# Tuning a minibinder against a SprT-like protein

The target was a SprT-like domain-containing protein from Nitrospirales, and the sequence used may be just one domain of it.

Target sequence: MRGTISQMKYDDFVYTRMMQAKKTKRLETMLRDAIRHFPELHGESISVGYTKRLGEAEIRRLLIRLNPRKLSYYVIGHELTHLVQGLKDRLGDHAIPKGEIACDIWTIARSDLFLDEPPGYLDVGRRVLLNWTSHRNRVRSLCIEAIEKRKIRRTYIQWLTAEIRSSSQ

The site was made largely of loops, bordered by helices. Facing it was a 67-residue minibinder with a helix and a sheet.

Starting binder: MRREALSEETARRVSERYLRKYDIDAEILQVDSDEDGTTVAFRYEGELYSLDISPEGKVFRFQKLDR

Structure prediction before any mutation:
Amino acid sequence: MRGTISQMKYDDFVYTRMMQAKKTKRLETMLRDAIRHFPELHGESISVGYTKRLGEAEIRRLLIRLNPRKLSYYVIGHELTHLVQGLKDRLGDHAIPKGEIACDIWTIARSDLFLDEPPGYLDVGRRVLLNWTSHRNRVRSLCIEAIEKRKIRRTYIQWLTAEIRSSSQ
Amino acid sequence: MRREALSEETARRVSERYLRKYDIDAEILQVDSDEDGTTVAFRYEGELYSLDISPEGKVFRFQKLDR
Repeated sequence: MRGTISQMKYDDFVYTRMMQAKKTKRLETMLRDAIRHFPELHGESISVGYTKRLGEAEIRRLLIRLNPRKLSYYVIGHELTHLVQGLKDRLGDHAIPKGEIACDIWTIARSDLFLDEPPGYLDVGRRVLLNWTSHRNRVRSLCIEAIEKRKIRRTYIQWLTAEIRSSSQ
Repeated sequence: MRREALSEETARRVSERYLRKYDIDAEILQVDSDEDGTTVAFRYEGELYSLDISPEGKVFRFQKLDR
């Protein structure tokens, strides 16, 4: 039943009262940039709330909570990915597995935009943590490969962490 | 029902254990706790970083800080 969906639909976040008082132009810009990479959420009304410390998602409410003073594309992408994890029945074979590590893997694989800081749950090791900018593109390629490998093996995360820790040749 | 904030001492120990796991010999600079979690700032080899720790004591974010 959807008619023409304009680009403005991606810009129609619903801010909680607290976030209305706390939001910045930077947060609004980053959310607009990030949502373009989530076609699964197209046409949904996403609520944006405030948190001082932890980013979080309430899947049933299509709500994410963010801290404007500790914002990154990675954090935004991670929380939006949690909302997509709640769409498993609609997405079928393209569903994102539950859990924080899978959330990181799918966030990183989704777009270069979400690589502005290292993942919090996927264990990328010391060398990558300290030198993220130098390694992030390779980590993303490996996450994309890990998603494909999951189709044929259950140990795709174990494979991924081993590959990330391998020396770059 | 309500979560208690991590004590500064607990947050330091969690941070030190996490950083030691990765062989990062860092100087803890500041601990900021509330009921939503804890942020720990540290210095390593002249650069500034932060960890975010859940109320359950799990590190879930490692970030290099820009100035």

All structures and outcomes here were computed, so every statement about binding is a prediction from a modeled interface, not a measurement. Each variant carried swaps in the binder and was compared with the parent sequence, the best design up to that point.

## Strands 3 and 4 and their neighbors

The first variant was p.Arg61Ala. On strand 4, the binder's Arg61 formed a salt bridge with target Glu117 and a hydrogen bond to the backbone of target Lys70. Predicted binding was far weaker, and no reliable pose emerged. Alanine has neither the charge nor the reach for those bonds, which suggested that they helped anchor the binder.

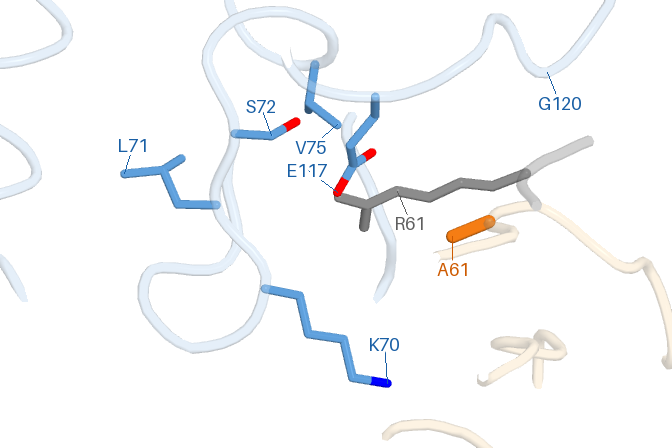
The p.Arg61Ala swap near target Lys70 and Glu117, with the old side chain in gray, the new one in orange and target residues in blue. Throughout, dashed lines are the polar contacts of just the one model drawn; the text follows the consensus of the predictions, so the two can differ.

On strand 3, p.Tyr49Phe removed the hydroxyl from a ring that lay against target Leu130. This variant was a better predicted binder and became the parent sequence. Phe49 kept the contact, the binder's Phe62 also reached Leu130, and its Arg61 gained packing against target Glu117. Meanwhile, binder Thr39 and Asp52 lost their bonds to target Lys70, and binder Phe60 left target Tyr121. A fully nonpolar ring probably suited the leucine better, though the contacts shifted too widely to be sure.

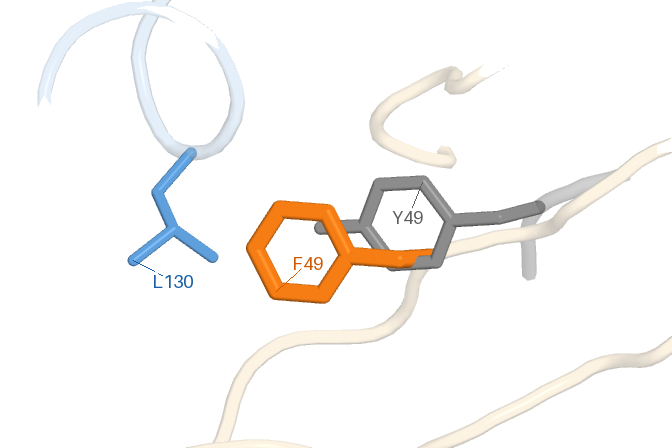
The p.Tyr49Phe swap beside target Leu130.

Next came p.Tyr22Gln + p.Phe49Tyr + p.Arg61Asp. Tyr22, on the binder's helix 1, hydrogen-bonded to target Asp123, packed against Gly125, Arg126 and Leu129, and bonded to Arg126 through the backbone. Phe49 met target Leu130, while Arg61 held its two bonds and rested on target Leu54 and Glu117. The combination was computed to be highly unfavorable, with no dependable placement. Aspartate would be expected to repel Glu117 and glutamine lacks a ring for packing, but their shares could not be separated.

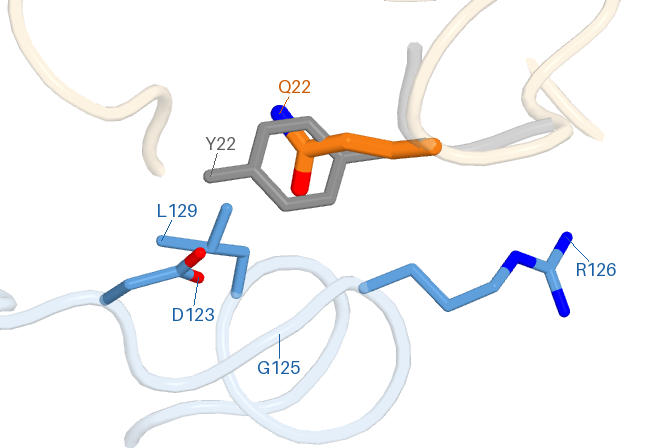
The p.Tyr22Gln swap, overlaid on the parent's pose, with target Asp123, Gly125, Arg126 and Leu129.

In p.Glu35Val + p.Tyr44Lys + p.Phe49Asn, the original Glu35 only grazed target Lys52. Tyr44, on strand 2, hydrogen-bonded to target Arg126 and shared target Leu130 with Phe49. The variant scored far below the parent sequence in predicted binding, and its position on the target was uncertain. Plausibly, losing both rings uncovered Leu130 while the new lysine brought a like charge toward Arg126.

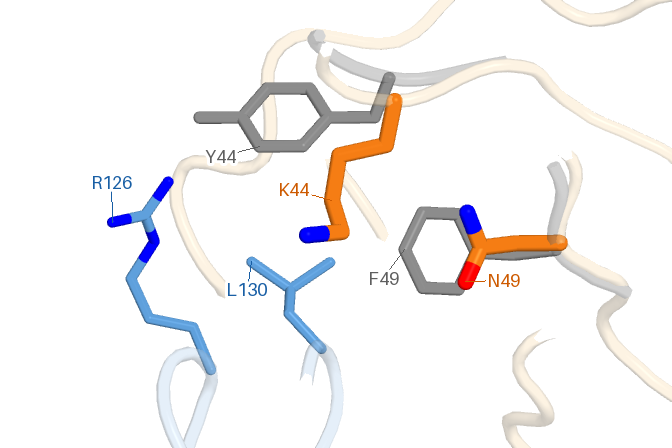
The p.Tyr44Lys and p.Phe49Asn swaps, overlaid on the parent's pose, with target Arg126 and Leu130.

## The loop at position 36 and the wider interface

The swap p.Asp36Leu replaced a loop residue that, in the parent sequence, packed on target Lys52 and formed a salt bridge with target Arg69. The predicted effect was negative. Leu36 still met Lys52 but could not pair with Arg69, and the binder's Asp52 regained its bridge to target Lys70. Leucine may have offered too little extra packing to repay the lost charge pair.

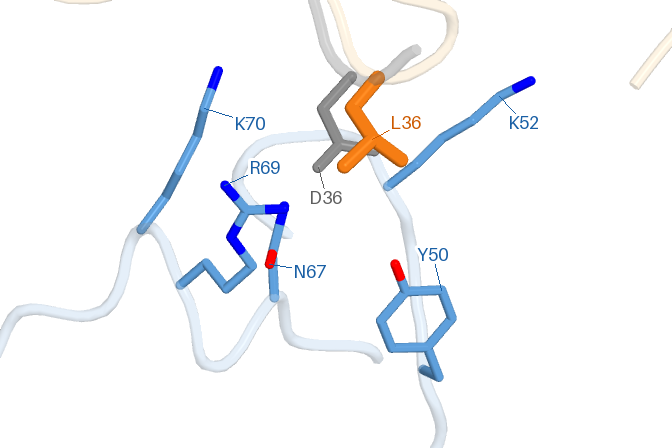
The p.Asp36Leu swap near target Lys52, Arg69 and Lys70.

The variant p.Tyr22Trp + p.Gly37Asn + p.Phe62Trp enlarged three residues. Tyr22 sat among target Asp123, Gly125, Arg126 and Leu129, Gly37 skimmed target Lys70, and Phe62 covered target Leu129 and Leu130. It was a much poorer predicted binder, without a trustworthy pose. The tryptophans may have crowded the region around Leu129, and position 22 lost its hydroxyl, but no swap was tested alone.

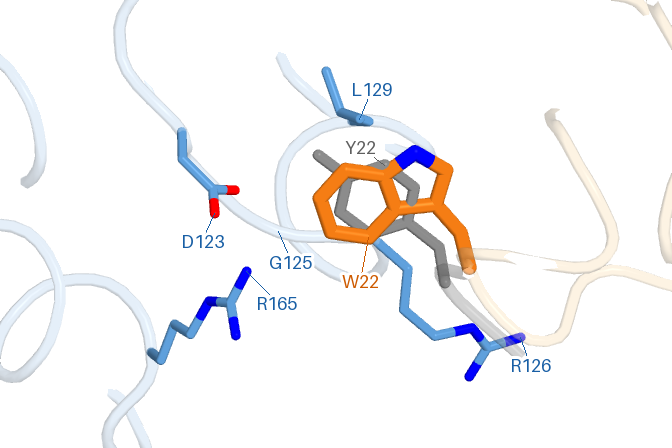
The p.Tyr22Trp swap near target Asp123, Gly125, Arg126, Leu129 and Arg165.

With p.Arg61Tyr, an aromatic residue replaced the arginine that bonded to target Lys70 and Glu117 and packed on Leu54. Predicted binding was much weaker, and the model did not settle on a convincing complex. Since tyrosine failed as alanine had, bulk alone seemed no substitute for a long, positively charged side chain.

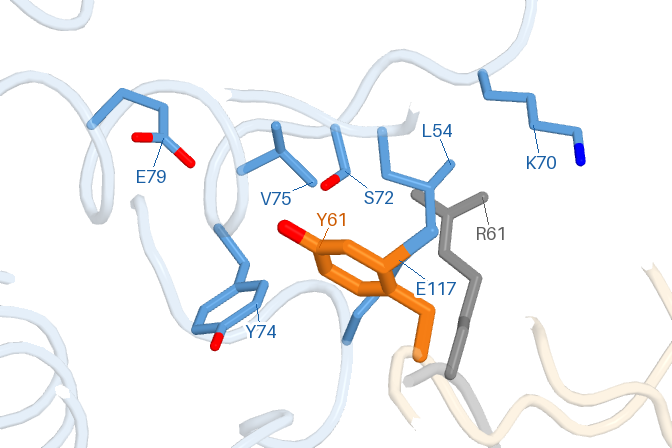
The p.Arg61Tyr swap near target Leu54, Lys70 and Glu117.

Three swaps came together in p.Arg2Lys + p.Asp36Trp + p.Phe60Leu. Arg2 had no stable contact, Asp36 engaged target Lys52 and Arg69, and Phe60 on strand 4 leaned on target Leu54. This variant scored far above the parent sequence in predicted binding, and all three swaps were carried forward. Lys2 remained unengaged, Trp36 packed on Lys52 without the salt bridge, and Leu60 met target Tyr121. The binder's Asp52 now packed on Leu54 and bridged to target Lys70. A broad ring can cover a lysine's hydrocarbon stem, and the smaller residue at 60 may have eased the fit, but this variant could not assign the credit.

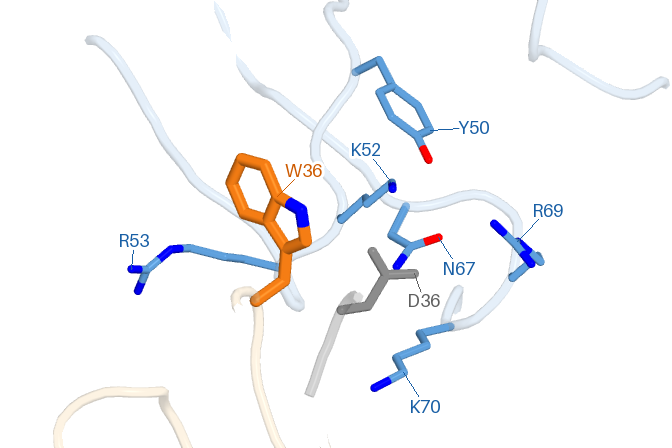
The p.Asp36Trp swap near target Lys52, Arg53, Arg69 and Lys70.

## The face of the sheet

On strand 2, p.Tyr44Met replaced the residue that hydrogen-bonded to target Arg126 and packed on Leu130. The predicted effect was strongly negative. Met44 still reached Leu130, and the binder's Tyr18 gained packing on target Leu129, but the bond to Arg126 was gone. Nonpolar contact alone was apparently not enough at this position.

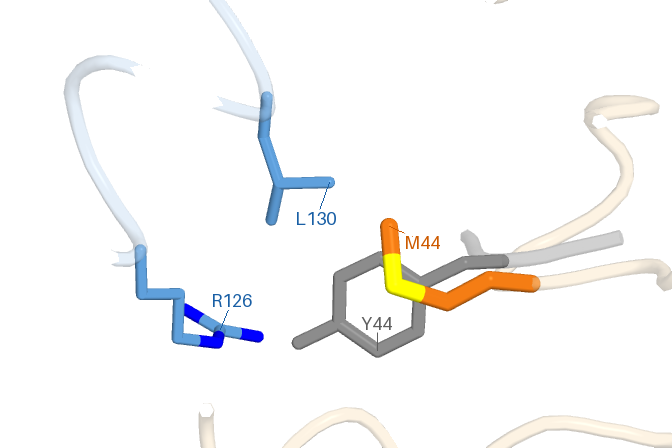
The p.Tyr44Met swap beside target Arg126 and Leu130.

The swap p.Asp52Trp altered the strand 3 residue that packed on target Leu54 and formed a salt bridge with target Lys70. Predicted binding was stronger, and Trp52 joined the parent sequence. Its ring lay against target Arg53, Leu54 and Lys70. Covering the leucine and the stems of two basic residues was probably worth more than a salt bridge that had come and gone between designs.

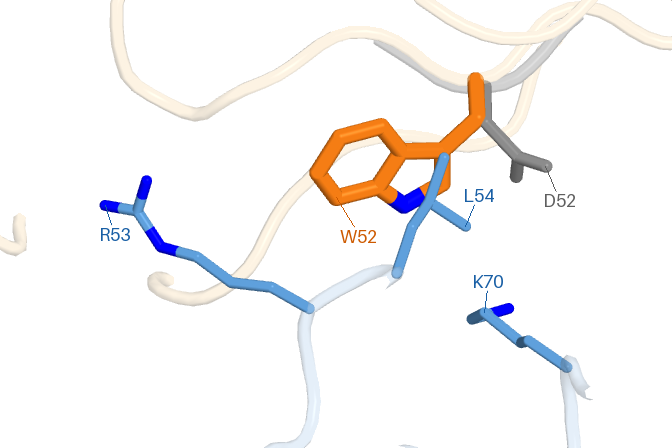
The p.Asp52Trp swap with target Arg53, Leu54 and Lys70.

The variant p.Trp36Asp + p.Trp52Asp + p.Leu60Phe restored three starting residues. Trp36 had packed on target Lys52, Trp52 on target Arg53, Leu54 and Lys70, and Leu60 on target Tyr121. Together the reversions were computed to be very unfavorable. Asp36 recovered its bridge to target Arg69, Asp52 hardly reached Lys70, Phe60 returned to Leu54, and binder Glu35 packed on target Lys52. The recovered charge pair apparently did not make up for the altered packing.

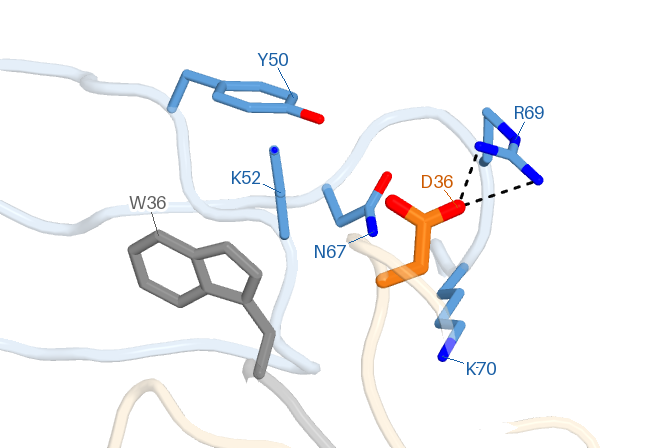
The p.Trp36Asp swap, with the earlier binder overlaid on the new pose, near target Lys52, Arg69 and Lys70.

Then p.Leu60Phe was tried alone, replacing the leucine that rested on target Tyr121. The result was a far poorer predicted binder. Phe60 touched more of the target, namely Leu54, Gly120 and Tyr121, but target Arg53 lost its contact with the binder's Trp52 and met Trp36 instead. The larger ring may have disturbed how the neighboring residues seated. This isolated leucine as the preferred residue of the two and showed that more contacts need not mean a better fit.

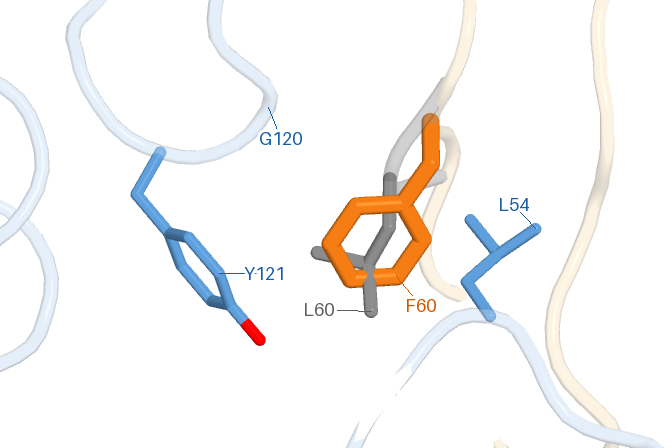
The p.Leu60Phe swap with target Leu54, Gly120 and Tyr121.

In p.Asp23Arg + p.Phe49Glu + p.Arg61Gly, the original Asp23 made a backbone hydrogen bond with target Arg126. Phe49 covered target Leu130, and Arg61 engaged target Leu54, Lys70 and Glu117. Predicted binding fell far below that of the parent sequence, with no credible pose. Losing Arg61 might have sufficed, judging by the single swaps there. A positive charge near Arg126 and a negative one against Leu130 may have added to the cost.

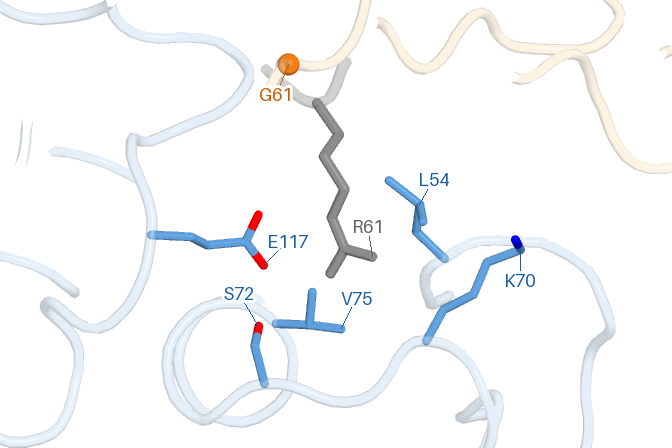
The p.Arg61Gly swap, overlaid on the parent's pose, near target Leu54, Lys70 and Glu117.

## Helix 1 and the patch around target Leu129

The variant p.Tyr18Ala + p.Val59Leu + p.Lys64Arg changed three residues that only brushed target Leu129, Gly120 and Leu130, respectively. Its predicted effect was sharply negative. Ala18 and Arg64 made no lasting contact, Leu59 remained marginal, and binder Arg61 gained packing on target Glu117. The binder's Tyr22, though unchanged, lost its hydrogen bond to target Asp123 and its packing on Asp123 and Gly125. That indirect loss was a likely cause, but it could not be pinned on one swap.

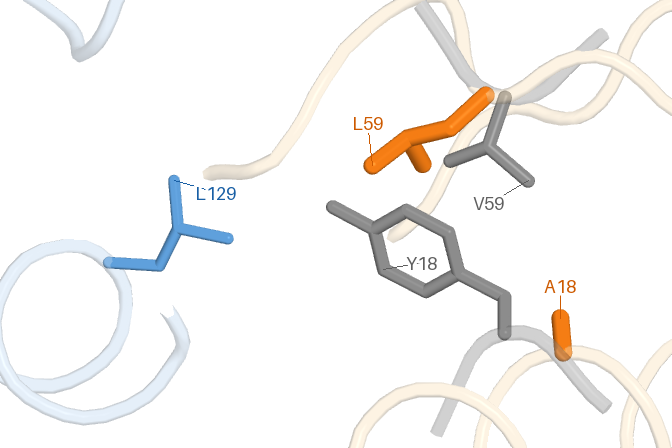
The p.Val59Leu and p.Tyr18Ala swaps, with target Leu129.

On strand 4, p.Phe62Leu shrank the side chain spanning target Leu129 and Leu130. The swap was computed to be strongly unfavorable. Leu62 made only glancing contact with target Pro118 and Leu129, so it probably lacked the breadth to cover both leucines.

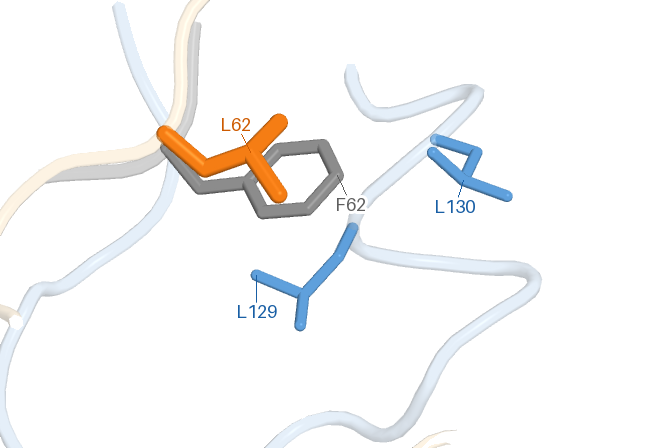
The p.Phe62Leu swap beside target Leu129 and Leu130.

The swap p.Tyr18Met replaced the helix 1 tyrosine that lightly touched target Leu129. Predicted binding was far weaker. Met18 found no stable contact, and although binder Trp36 gained target Arg53, binder Tyr22 again lost its hold on target Asp123 and Gly125. Both variants lacking Tyr18 showed this loss, suggesting that its ring positioned Tyr22 from one helical turn away.

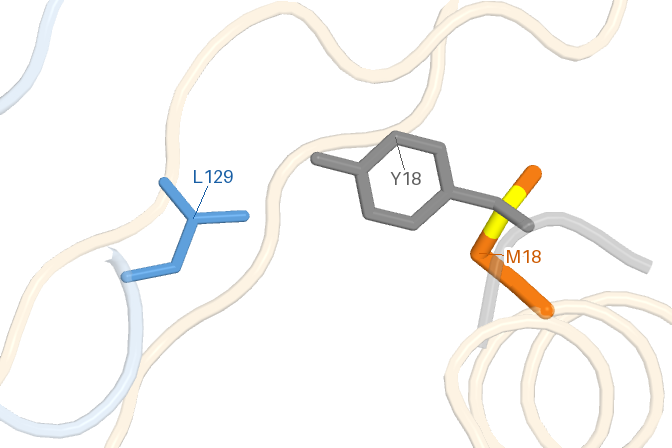
The p.Tyr18Met swap near target Leu129.

## What the target wants from a binder

The best design carried p.Arg2Lys + p.Asp36Trp + p.Tyr49Phe + p.Asp52Trp + p.Phe60Leu. It was a far better predicted binder than the starting design, with a confidently modeled interface.

Final binder: MKREALSEETARRVSERYLRKYDIDAEILQVDSDEWGTTVAFRYEGELFSLWISPEGKVLRFQKLDR

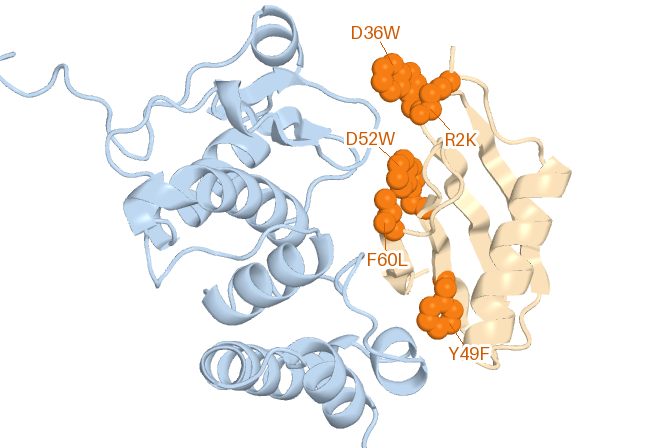
The final complex, with the target in pale blue, the binder in pale orange and side chains that differ from the start as orange spheres.

The predictions favored aromatic cover for target Leu129 and Leu130, supplied by binder Tyr22, Tyr44, Phe49 and Phe62. The tyrosines also made hydrogen bonds, Tyr22 to target Asp123 and Tyr44 to target Arg126, whereas position 49 did better without a hydroxyl. Binder Tyr18 appeared to be needed as support for Tyr22.

Elsewhere, the predictions favored arginine at binder position 61 for target Glu117 and the Lys70 backbone, leucine at 60 against target Tyr121, and tryptophan at 52 across target Arg53, Leu54 and Lys70. Binder Trp36 was compatible with target Lys52, but neither its contribution nor that of binder Lys2 was isolated.

The predictions argued against replacing the binder's Arg61, removing its rings at 18, 44 or 62, or putting phenylalanine at 60. They also warned against treating a residue as expendable just because it made little direct contact with the target.